The target is a cupin from Halogeometricum.

Target sequence: MSHTKANYRDGDEKADGMYFLREELAAEKLGLTVVEADPDWTGMEHDHADEDHEEVYYLVEGAATLHVDDESVDLEPGDAVRVSPDASRKLENGSEESRLVVAGAP

Starting minibinder sequence: GKKRGKFDFGGLRLTFFSESAEDFEEDFQEFVEIYEKRIESEEERELFRKYAENFKNQFLYYIEYQ

In silico complex, binder last:
């Protein structure tokens, strides 16, 4: 049986509040990112049309808004949102700390 | 393929395209150095630098690991 264990808090914070687990886990087909968003934290607006992979945003705690193209989706703990590869997305935190997990594949 | 990220600070809106972390870093740093000199307020300049650093780090991850 083969596995790799990592705690995101033991890794390097590659961008403000963002912890990327793909490399530490040596994952080949999945990306996994933890976002610890401070008040007023904002992610970069981008898409994944070139990579042609889908993403799922999952809110663990706090409250945040996910902007997808011209729409906004308010998140509560336990909410999950799938974003298609070609859609533009921007994650925006509010006035409280939040934690999210973002998974992507292939 | 080329990655696309949108920079949006204080009404300045730019889209960066790159396939190379090295090329992006070089171009982005030059942009930052040029634009920050146009900002008169030290307070706004510090806000710009913080935003720019965070954007850079997010875009680098996007290029390298996505």
């Amino acid at each position: 049986m083969s596995h790799t264990k990592a705690n995101y808090r033991d890794g390097d914070e590659k961008a403000d509040g963002m912890y990327f687990l793909r490399e530490e886990l040596a994952a080949e087909k999945l990306g996994l990112t933890v976002v610890e968003a401070d008040p007023d934290w904002t992610g970069m607006e981008h898409d994944h049309a070139d990579e042609d992979h889908e993403e799922v945003y999952y809110l663990v705690e706090g409250a945040a808004t996910l902007h997808v193209d011209d729409e906004s989706v308010d998140l509560e703990p336990g909410d999950a949102v799938r974003v298609s590869p070609d859609a533009s997305r921007k994650l925006e935190n509010g006035s409280e700390e939040s934690r999210l997990v973002v998974a992507g594949a292939p | 393929g080329k990655k696309r990220g949108k920079f949006d600070f204080g009404g300045l809106r730019l889209t960066f395209f790159s396939e190379s972390a090295e090329d992006f870093e070089e171009d982005f740093q030059e942009f930052v150095e040029i634009y920050e000199k146009r900002i008169e307020s030290e307070e706004e300049r510090e806000l710009f630098r913080k935003y720019a650093e965070n954007f850079k780090n997010q875009f680098l991850y996007y290029i390298e690991y996505q």

All structures and effects on binding described here are computational predictions, with no experimental measurement behind them.

The first round introduces Gly5Ala into the binder's first strand, and predicted binding is essentially unchanged. Glycine only grazes target Met44 and Glu45, whereas the new methyl group rests against Met44, and binder Tyr62 gains contact with target Glu51. These additions bring no evident advantage, so the starting design remains the running best.

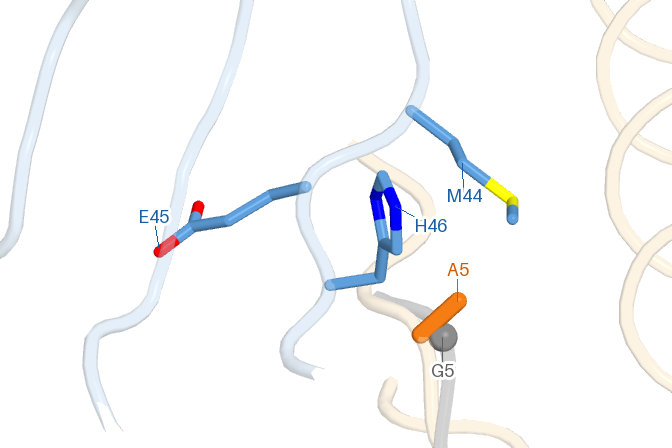
Gly5Ala beside target Met44, Glu45 and His46, with the old side chain in gray, the new one in orange and target residues in blue. Only one of the repeated predictions is pictured each time, with dashes for its possible hydrogen bonds; a bond that most other predictions lack is treated as absent in the text.

Gln66Asn, at the binder's C-terminus, has a neutral predicted effect. The shorter amide gives up a hydrogen bond to target His53 and lies against target Glu51 instead, apparently an even exchange. Glutamine stays.

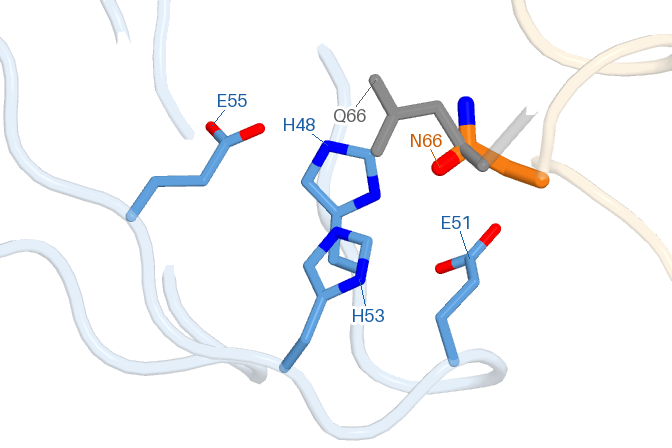
Gln66Asn with target His48, Glu51, His53 and Glu55.

In the binder's second helix, Tyr62Phe leaves predicted binding about where it was and is not adopted. Removing the hydroxyl costs a hydrogen bond to the backbone of target Asp47, but the ring still meets target Met44, His46 and His48 and adds Glu51. This suggests that the ring matters more than its hydroxyl.

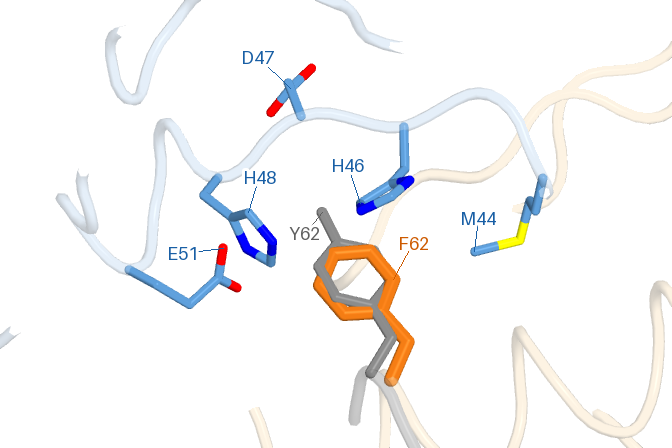
Tyr62Phe among target Met44, His46, Asp47, His48 and Glu51.

Arg4Trp, in the first strand, is predicted to boost binding greatly. Arginine offers a salt bridge to target Asp47; tryptophan hydrogen-bonds to that residue while lying against target Glu45, His46, Asp47 and Ser88. The indole probably suits this polar patch because it combines a broad packing surface with a hydrogen-bond donor. This design becomes the running best.

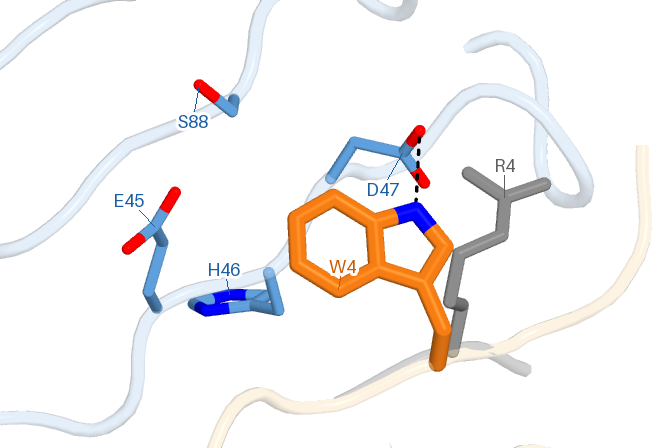
Arg4Trp with target Glu45, His46, Asp47 and Ser88.

The next round combines Trp4Arg/Tyr62Trp, and the predicted effect is strongly negative. The binder can no longer be placed reliably on the target, so its new contacts are unknown. Losing the packing of binder Trp4 is a plausible cause, but the larger ring at position 62 cannot be judged separately. Neither substitution is kept.

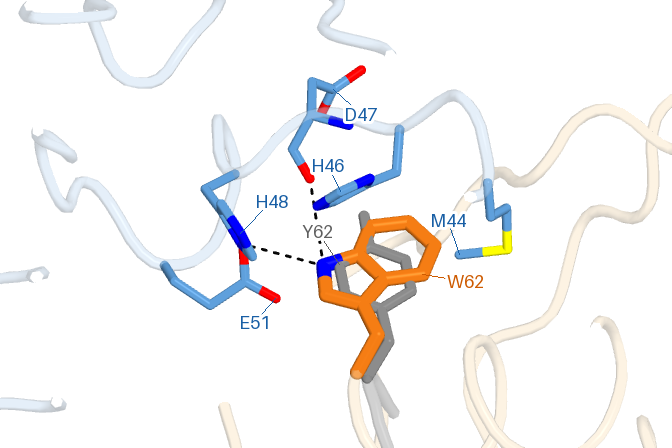
Tyr62Trp near target Met44, His46, Asp47, His48 and Glu51.

With Trp4Val/Gly5Asp/Asp8His, all in the first strand, the design is predicted to bind much more weakly and is discarded. No dependable bound structure emerges. The substitutions remove the indole, introduce a negative charge near target Glu45 and replace the aspartate that forms a salt bridge with target Lys90; any of these could contribute.

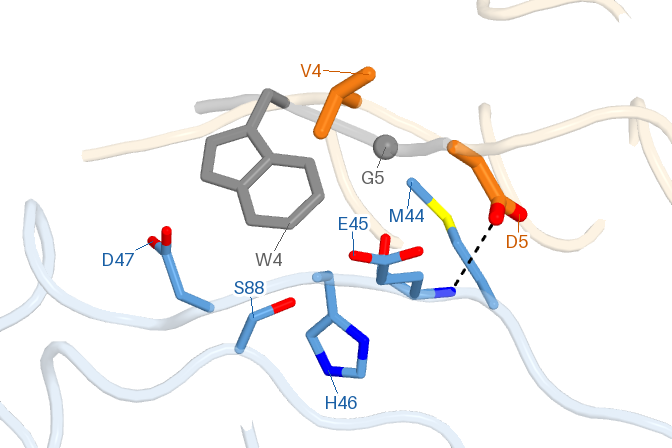
Trp4Val/Gly5Asp with target Met44, Glu45, His46, Asp47 and Ser88.

Lys3Tyr/Asn54Asp/Phe59Val, spanning the N-terminal loop and second helix, is predicted to diminish binding sharply. In the running best, binder Lys3 forms a salt bridge with target Glu51, Asn54 hydrogen-bonds to the backbone of target Asp16, and Phe59 rests on target Met44. Lost charge pairing, repulsion from Asp16 and reduced packing are all possible, but the variant's placement is too uncertain to tell. It is set aside.

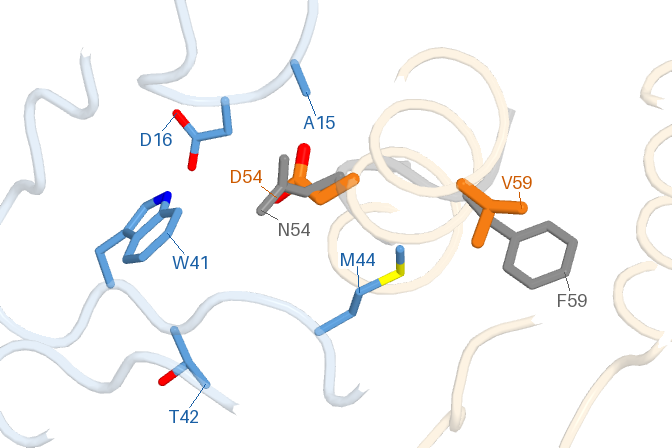
Asn54Asp/Phe59Val with target Ala15, Asp16, Trp41, Thr42 and Met44.

For Gly1Asn/Asn57Arg/Tyr62Phe, the predicted effect is negligible. The N-terminal asparagine hydrogen-bonds to the backbone of target Ala49. Arginine keeps the packing of position 57 on target Ala15 and bonds to the backbone of target Glu13 and Lys14, while phenylalanine behaves as before. Added contacts thus need not improve a design, and the running best stands.

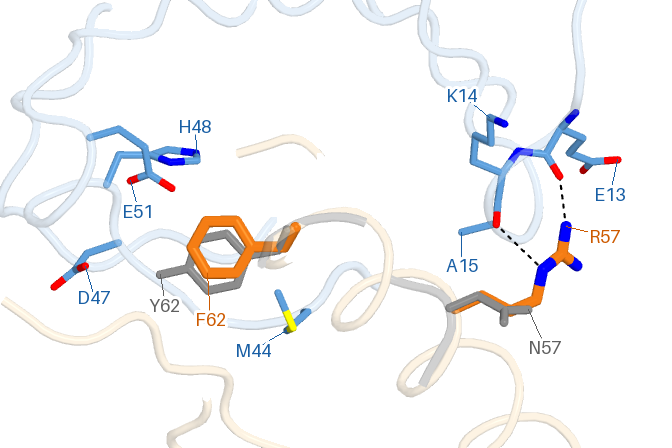
Asn57Arg/Tyr62Phe with target Glu13, Lys14, Ala15, Met44, His48 and Glu51.

Trp4Arg/Gly10Asp/Arg38Lys has a large negative predicted effect and is not carried forward. Binder positions 10, in a loop, and 38, in the first helix, make no lasting target contact before or after. Position 4 falls back to its salt bridge with target Asp47, making loss of the indole the likeliest cause, although indirect effects of the other substitutions remain possible.

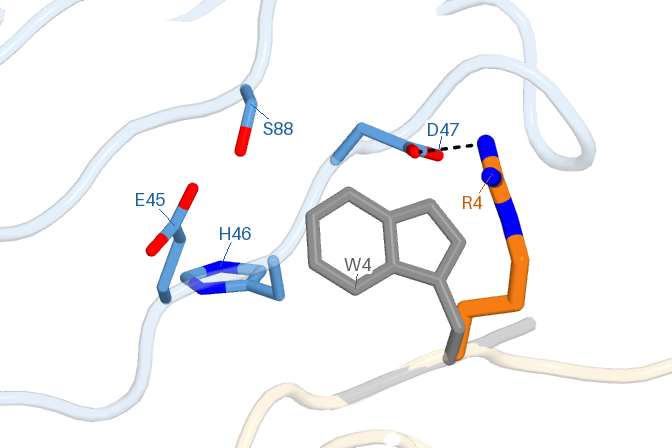
Trp4Arg beside target Glu45, His46, Asp47 and Ser88.

A design carrying Asn54Met in the second helix is predicted to bind more tightly and becomes the running best. Methionine loses the backbone hydrogen bond to target Asp16 but stays against that residue and reaches target Trp41, whose ring plausibly favors a nonpolar neighbor. Nearby, binder Tyr51 gains a hydrogen bond to the backbone of target Asp40 and contact with target Thr42.

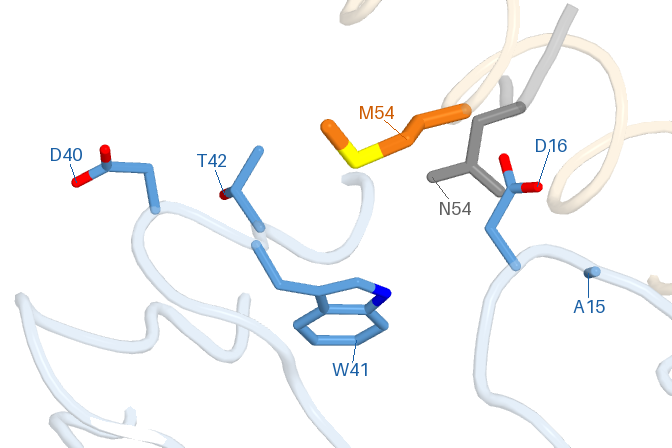
Asn54Met among target Ala15, Asp16, Asp40, Trp41 and Thr42.

Lys6Ala/Tyr51Gln alters the first strand and second helix together, and its predicted effect is positive. Alanine preserves the backbone-to-backbone hydrogen bond with target Glu45 while losing lysine's packing and salt bridge; binder Arg13, on the second strand, now pairs with that glutamate. Glutamine retains tyrosine's contacts with target Asp40 and Thr42, and binder Leu47 and Lys50 reach target Asp40 and Pro39, respectively. Smaller side chains may let the binder settle closer, though neither can be credited alone. Both enter the running best.

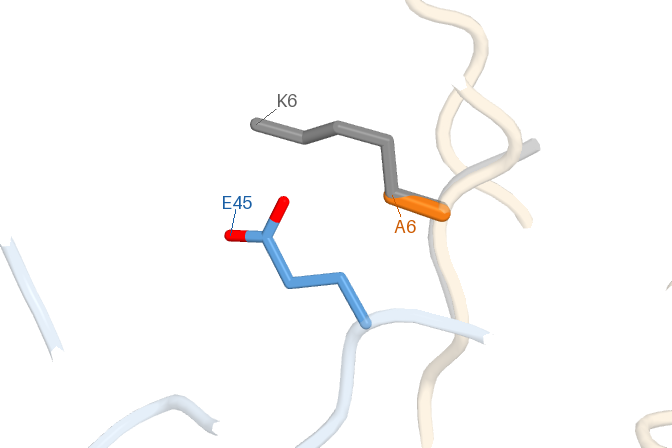
Lys6Ala next to target Glu45.

Glu53Leu/Asn57Val/Tyr65Asn is predicted to diminish binding and is dropped. In the second helix, valine still meets target Ala15 but loses the hydrogen bond that Asn57 makes to target Asp16 in the running best, and position 53 loses its marginal contact with Asp16. Binder loop position 65 has no stable contact either way. The missing hydrogen bond is one possible explanation.

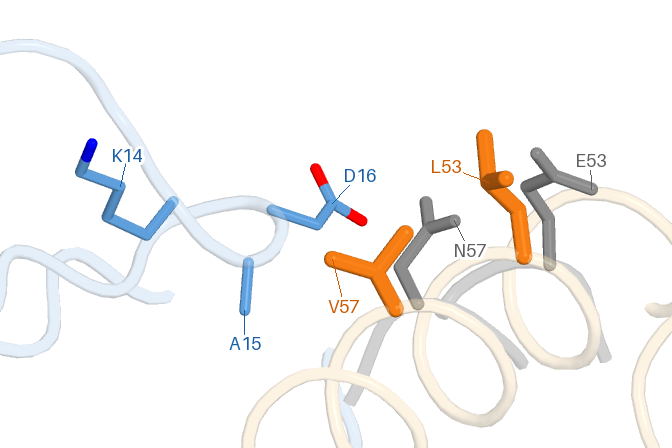
Glu53Leu/Asn57Val with target Lys14, Ala15 and Asp16.

The predicted effect of Phe55Leu, in the second helix, is strongly negative. Both side chains touch target Met44, yet elsewhere binder Leu47 leaves target Asp40, and binder Lys50 and Tyr62 lose hydrogen bonds to target Pro39 and Glu51. These scattered losses suggest that the phenyl ring helps seat the whole helix. Phenylalanine is retained.

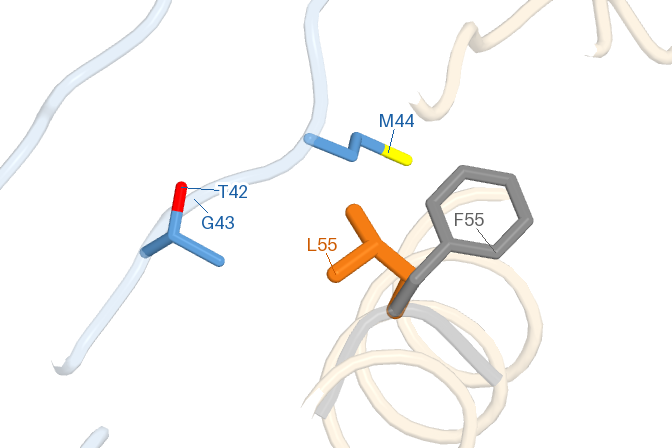
Phe55Leu beside target Thr42, Gly43 and Met44.

Met54Val/Gln58Trp/Tyr61Phe, along the same helix, is predicted to boost binding and gives a new running best. Valine maintains contact with target Asp16 and Trp41, as phenylalanine does with target Lys14 and Phe20. Tryptophan forfeits glutamine's hydrogen bonds to the backbone of target Thr42 and Met44, but extends the packing on target Met18, Gly43 and Met44 to Phe20, Trp41 and His46. Covering this largely nonpolar surface may explain the gain, although the round does not isolate it.

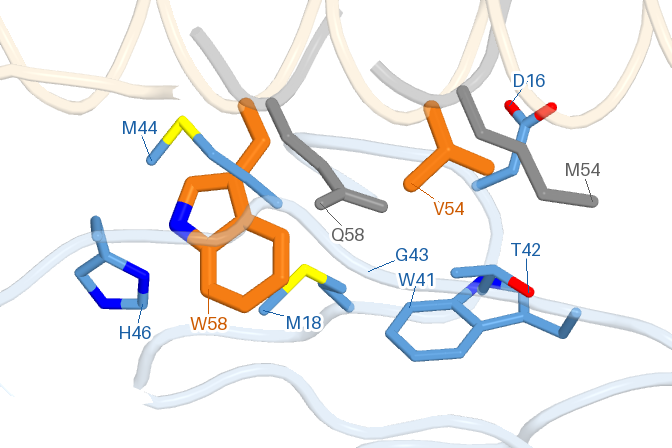
Met54Val/Gln58Trp with target Asp16, Met18, Trp41, Gly43, Met44 and His46.

With Tyr62Leu, the design is predicted to bind far more weakly. Leucine still reaches target Met44 and His46, but loses the packing on target His48 and Glu51 and the hydrogen bonds to Asp47 and Glu51. Since phenylalanine is tolerated in earlier rounds, the missing flat ring probably matters more than the missing hydroxyl. Tyrosine stays.

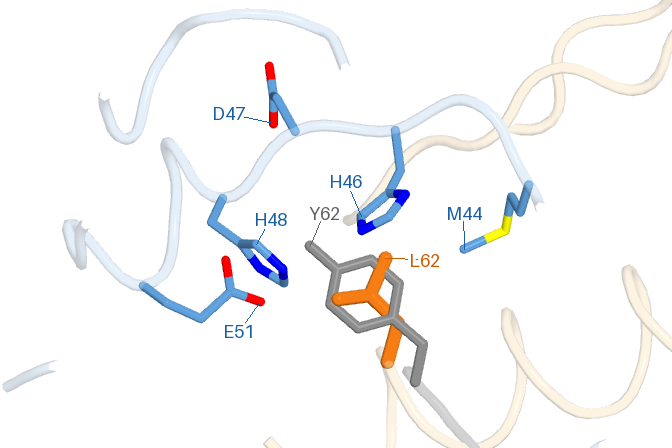
Tyr62Leu among target Met44, His46, Asp47, His48 and Glu51.

Phe61Tyr makes no appreciable difference to predicted binding. Either ring lies against target Lys14 and Phe20, so the hydroxyl seems dispensable, and the earlier gain more likely arises at binder position 54 or 58. The running best keeps phenylalanine.

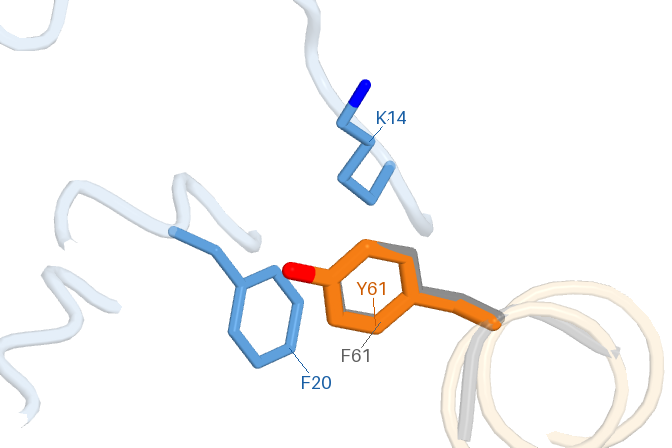
Phe61Tyr beside target Lys14 and Phe20.

Trp4Arg/Trp58Gln/Phe61Tyr restores starting residues and is predicted to diminish binding greatly. Arginine forms salt bridges with target Glu45 and Asp47 and a hydrogen bond to Ser88, and glutamine recovers its bonds to the target backbone, but the broad packing of both indoles is gone. As Phe61Tyr alone is neutral, these polar contacts appear unable to replace the pair of tryptophans, which remain in the running best.

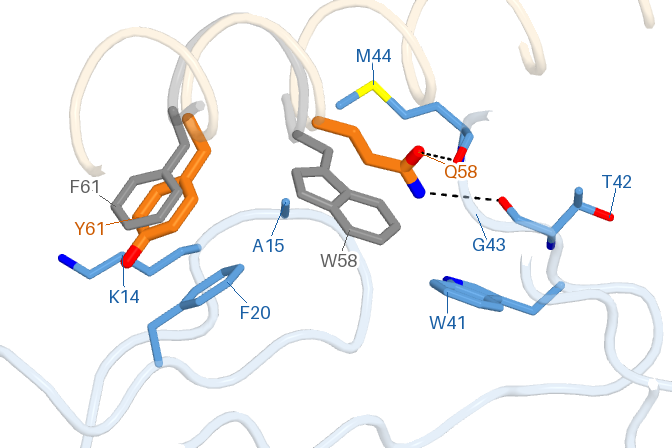
Trp58Gln/Phe61Tyr with target Lys14, Phe20, Trp41, Thr42, Gly43 and Met44.

Predicted binding holds steady with Leu47Ile, earlier in the second helix. Both isomers rest on target Asp40, suggesting little preference for where the side chain branches, and leucine is kept.

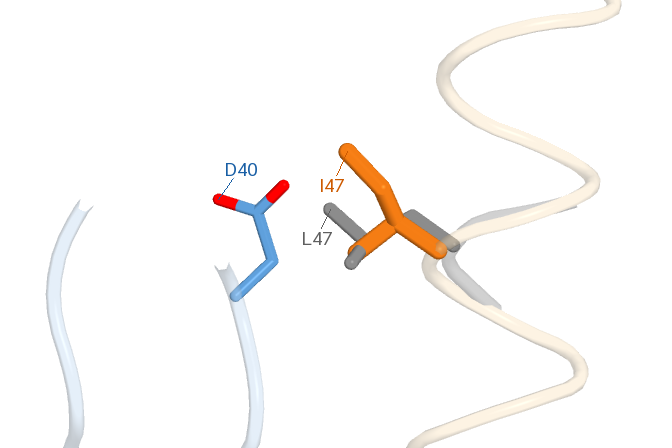
Leu47Ile next to target Asp40.

Tyr62Ser has a negative predicted effect and is not adopted. Serine only brushes target Met44 and loses tyrosine's contacts with target His46, Asp47, His48 and Glu51, again pointing to a need for the ring. The contacts do not explain why the penalty is smaller than with leucine.

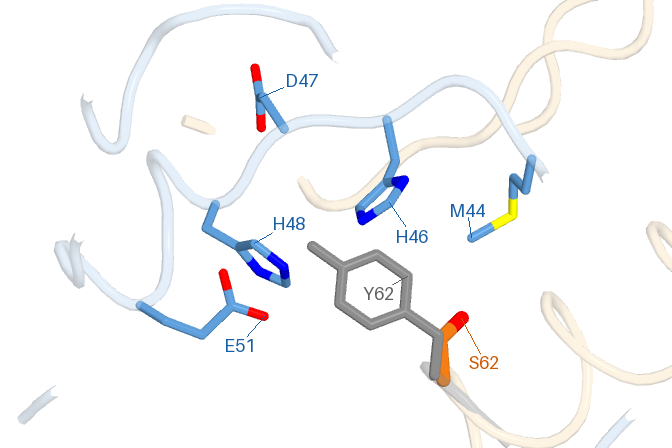
Tyr62Ser among target Met44, His46, Asp47, His48 and Glu51.

The best design overall carries Arg4Trp/Lys6Ala/Tyr51Gln/Asn54Val/Gln58Trp/Tyr61Phe. It is predicted to bind much more tightly than the starting design, and its interface is modelled with confidence.

Final sequence: GKKWGAFDFGGLRLTFFSESAEDFEEDFQEFVEIYEKRIESEEERELFRKQAEVFKNWFLFYIEYQ

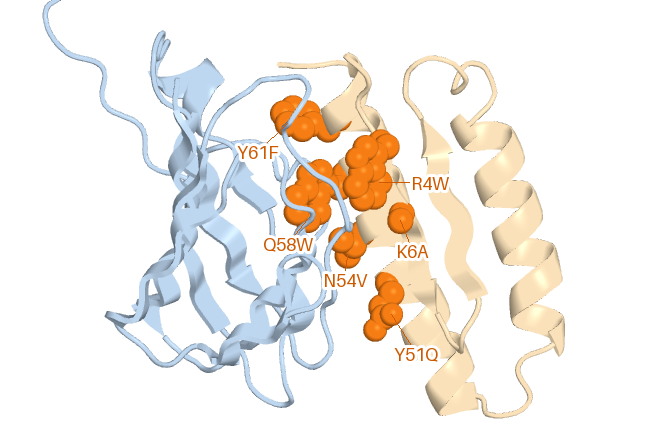
The final complex, with the target in pale blue, the binder in pale orange and side chains that differ from the start as orange spheres.

Against this target, the predictions favor aromatic side chains along the loop running from target Trp41 to His48. The clearest case is tryptophan at binder position 4, covering target Glu45 to Asp47 and Ser88. On the binder's second helix, they favor phenylalanine at 55 against target Met44 and tyrosine or phenylalanine at 62 against target His46 and His48. Tryptophan at 58, over target Met18, Phe20 and Trp41, is also supported, though only by combined substitutions. Binder position 54 suits a nonpolar residue beside target Trp41, and 61 accepts phenylalanine or tyrosine.

Around this core, the favored design keeps a backbone hydrogen bond from binder position 6 to target Glu45, for which alanine suffices, and a hydrogen-bonding residue at 51 facing target Asp40 and Thr42. The predictions argue against trading the tryptophans for polar residues, even ones that form salt bridges, and against leucine at binder position 55 or 62 and serine at 62. Extra contacts at the binder's termini bring no evident predicted benefit.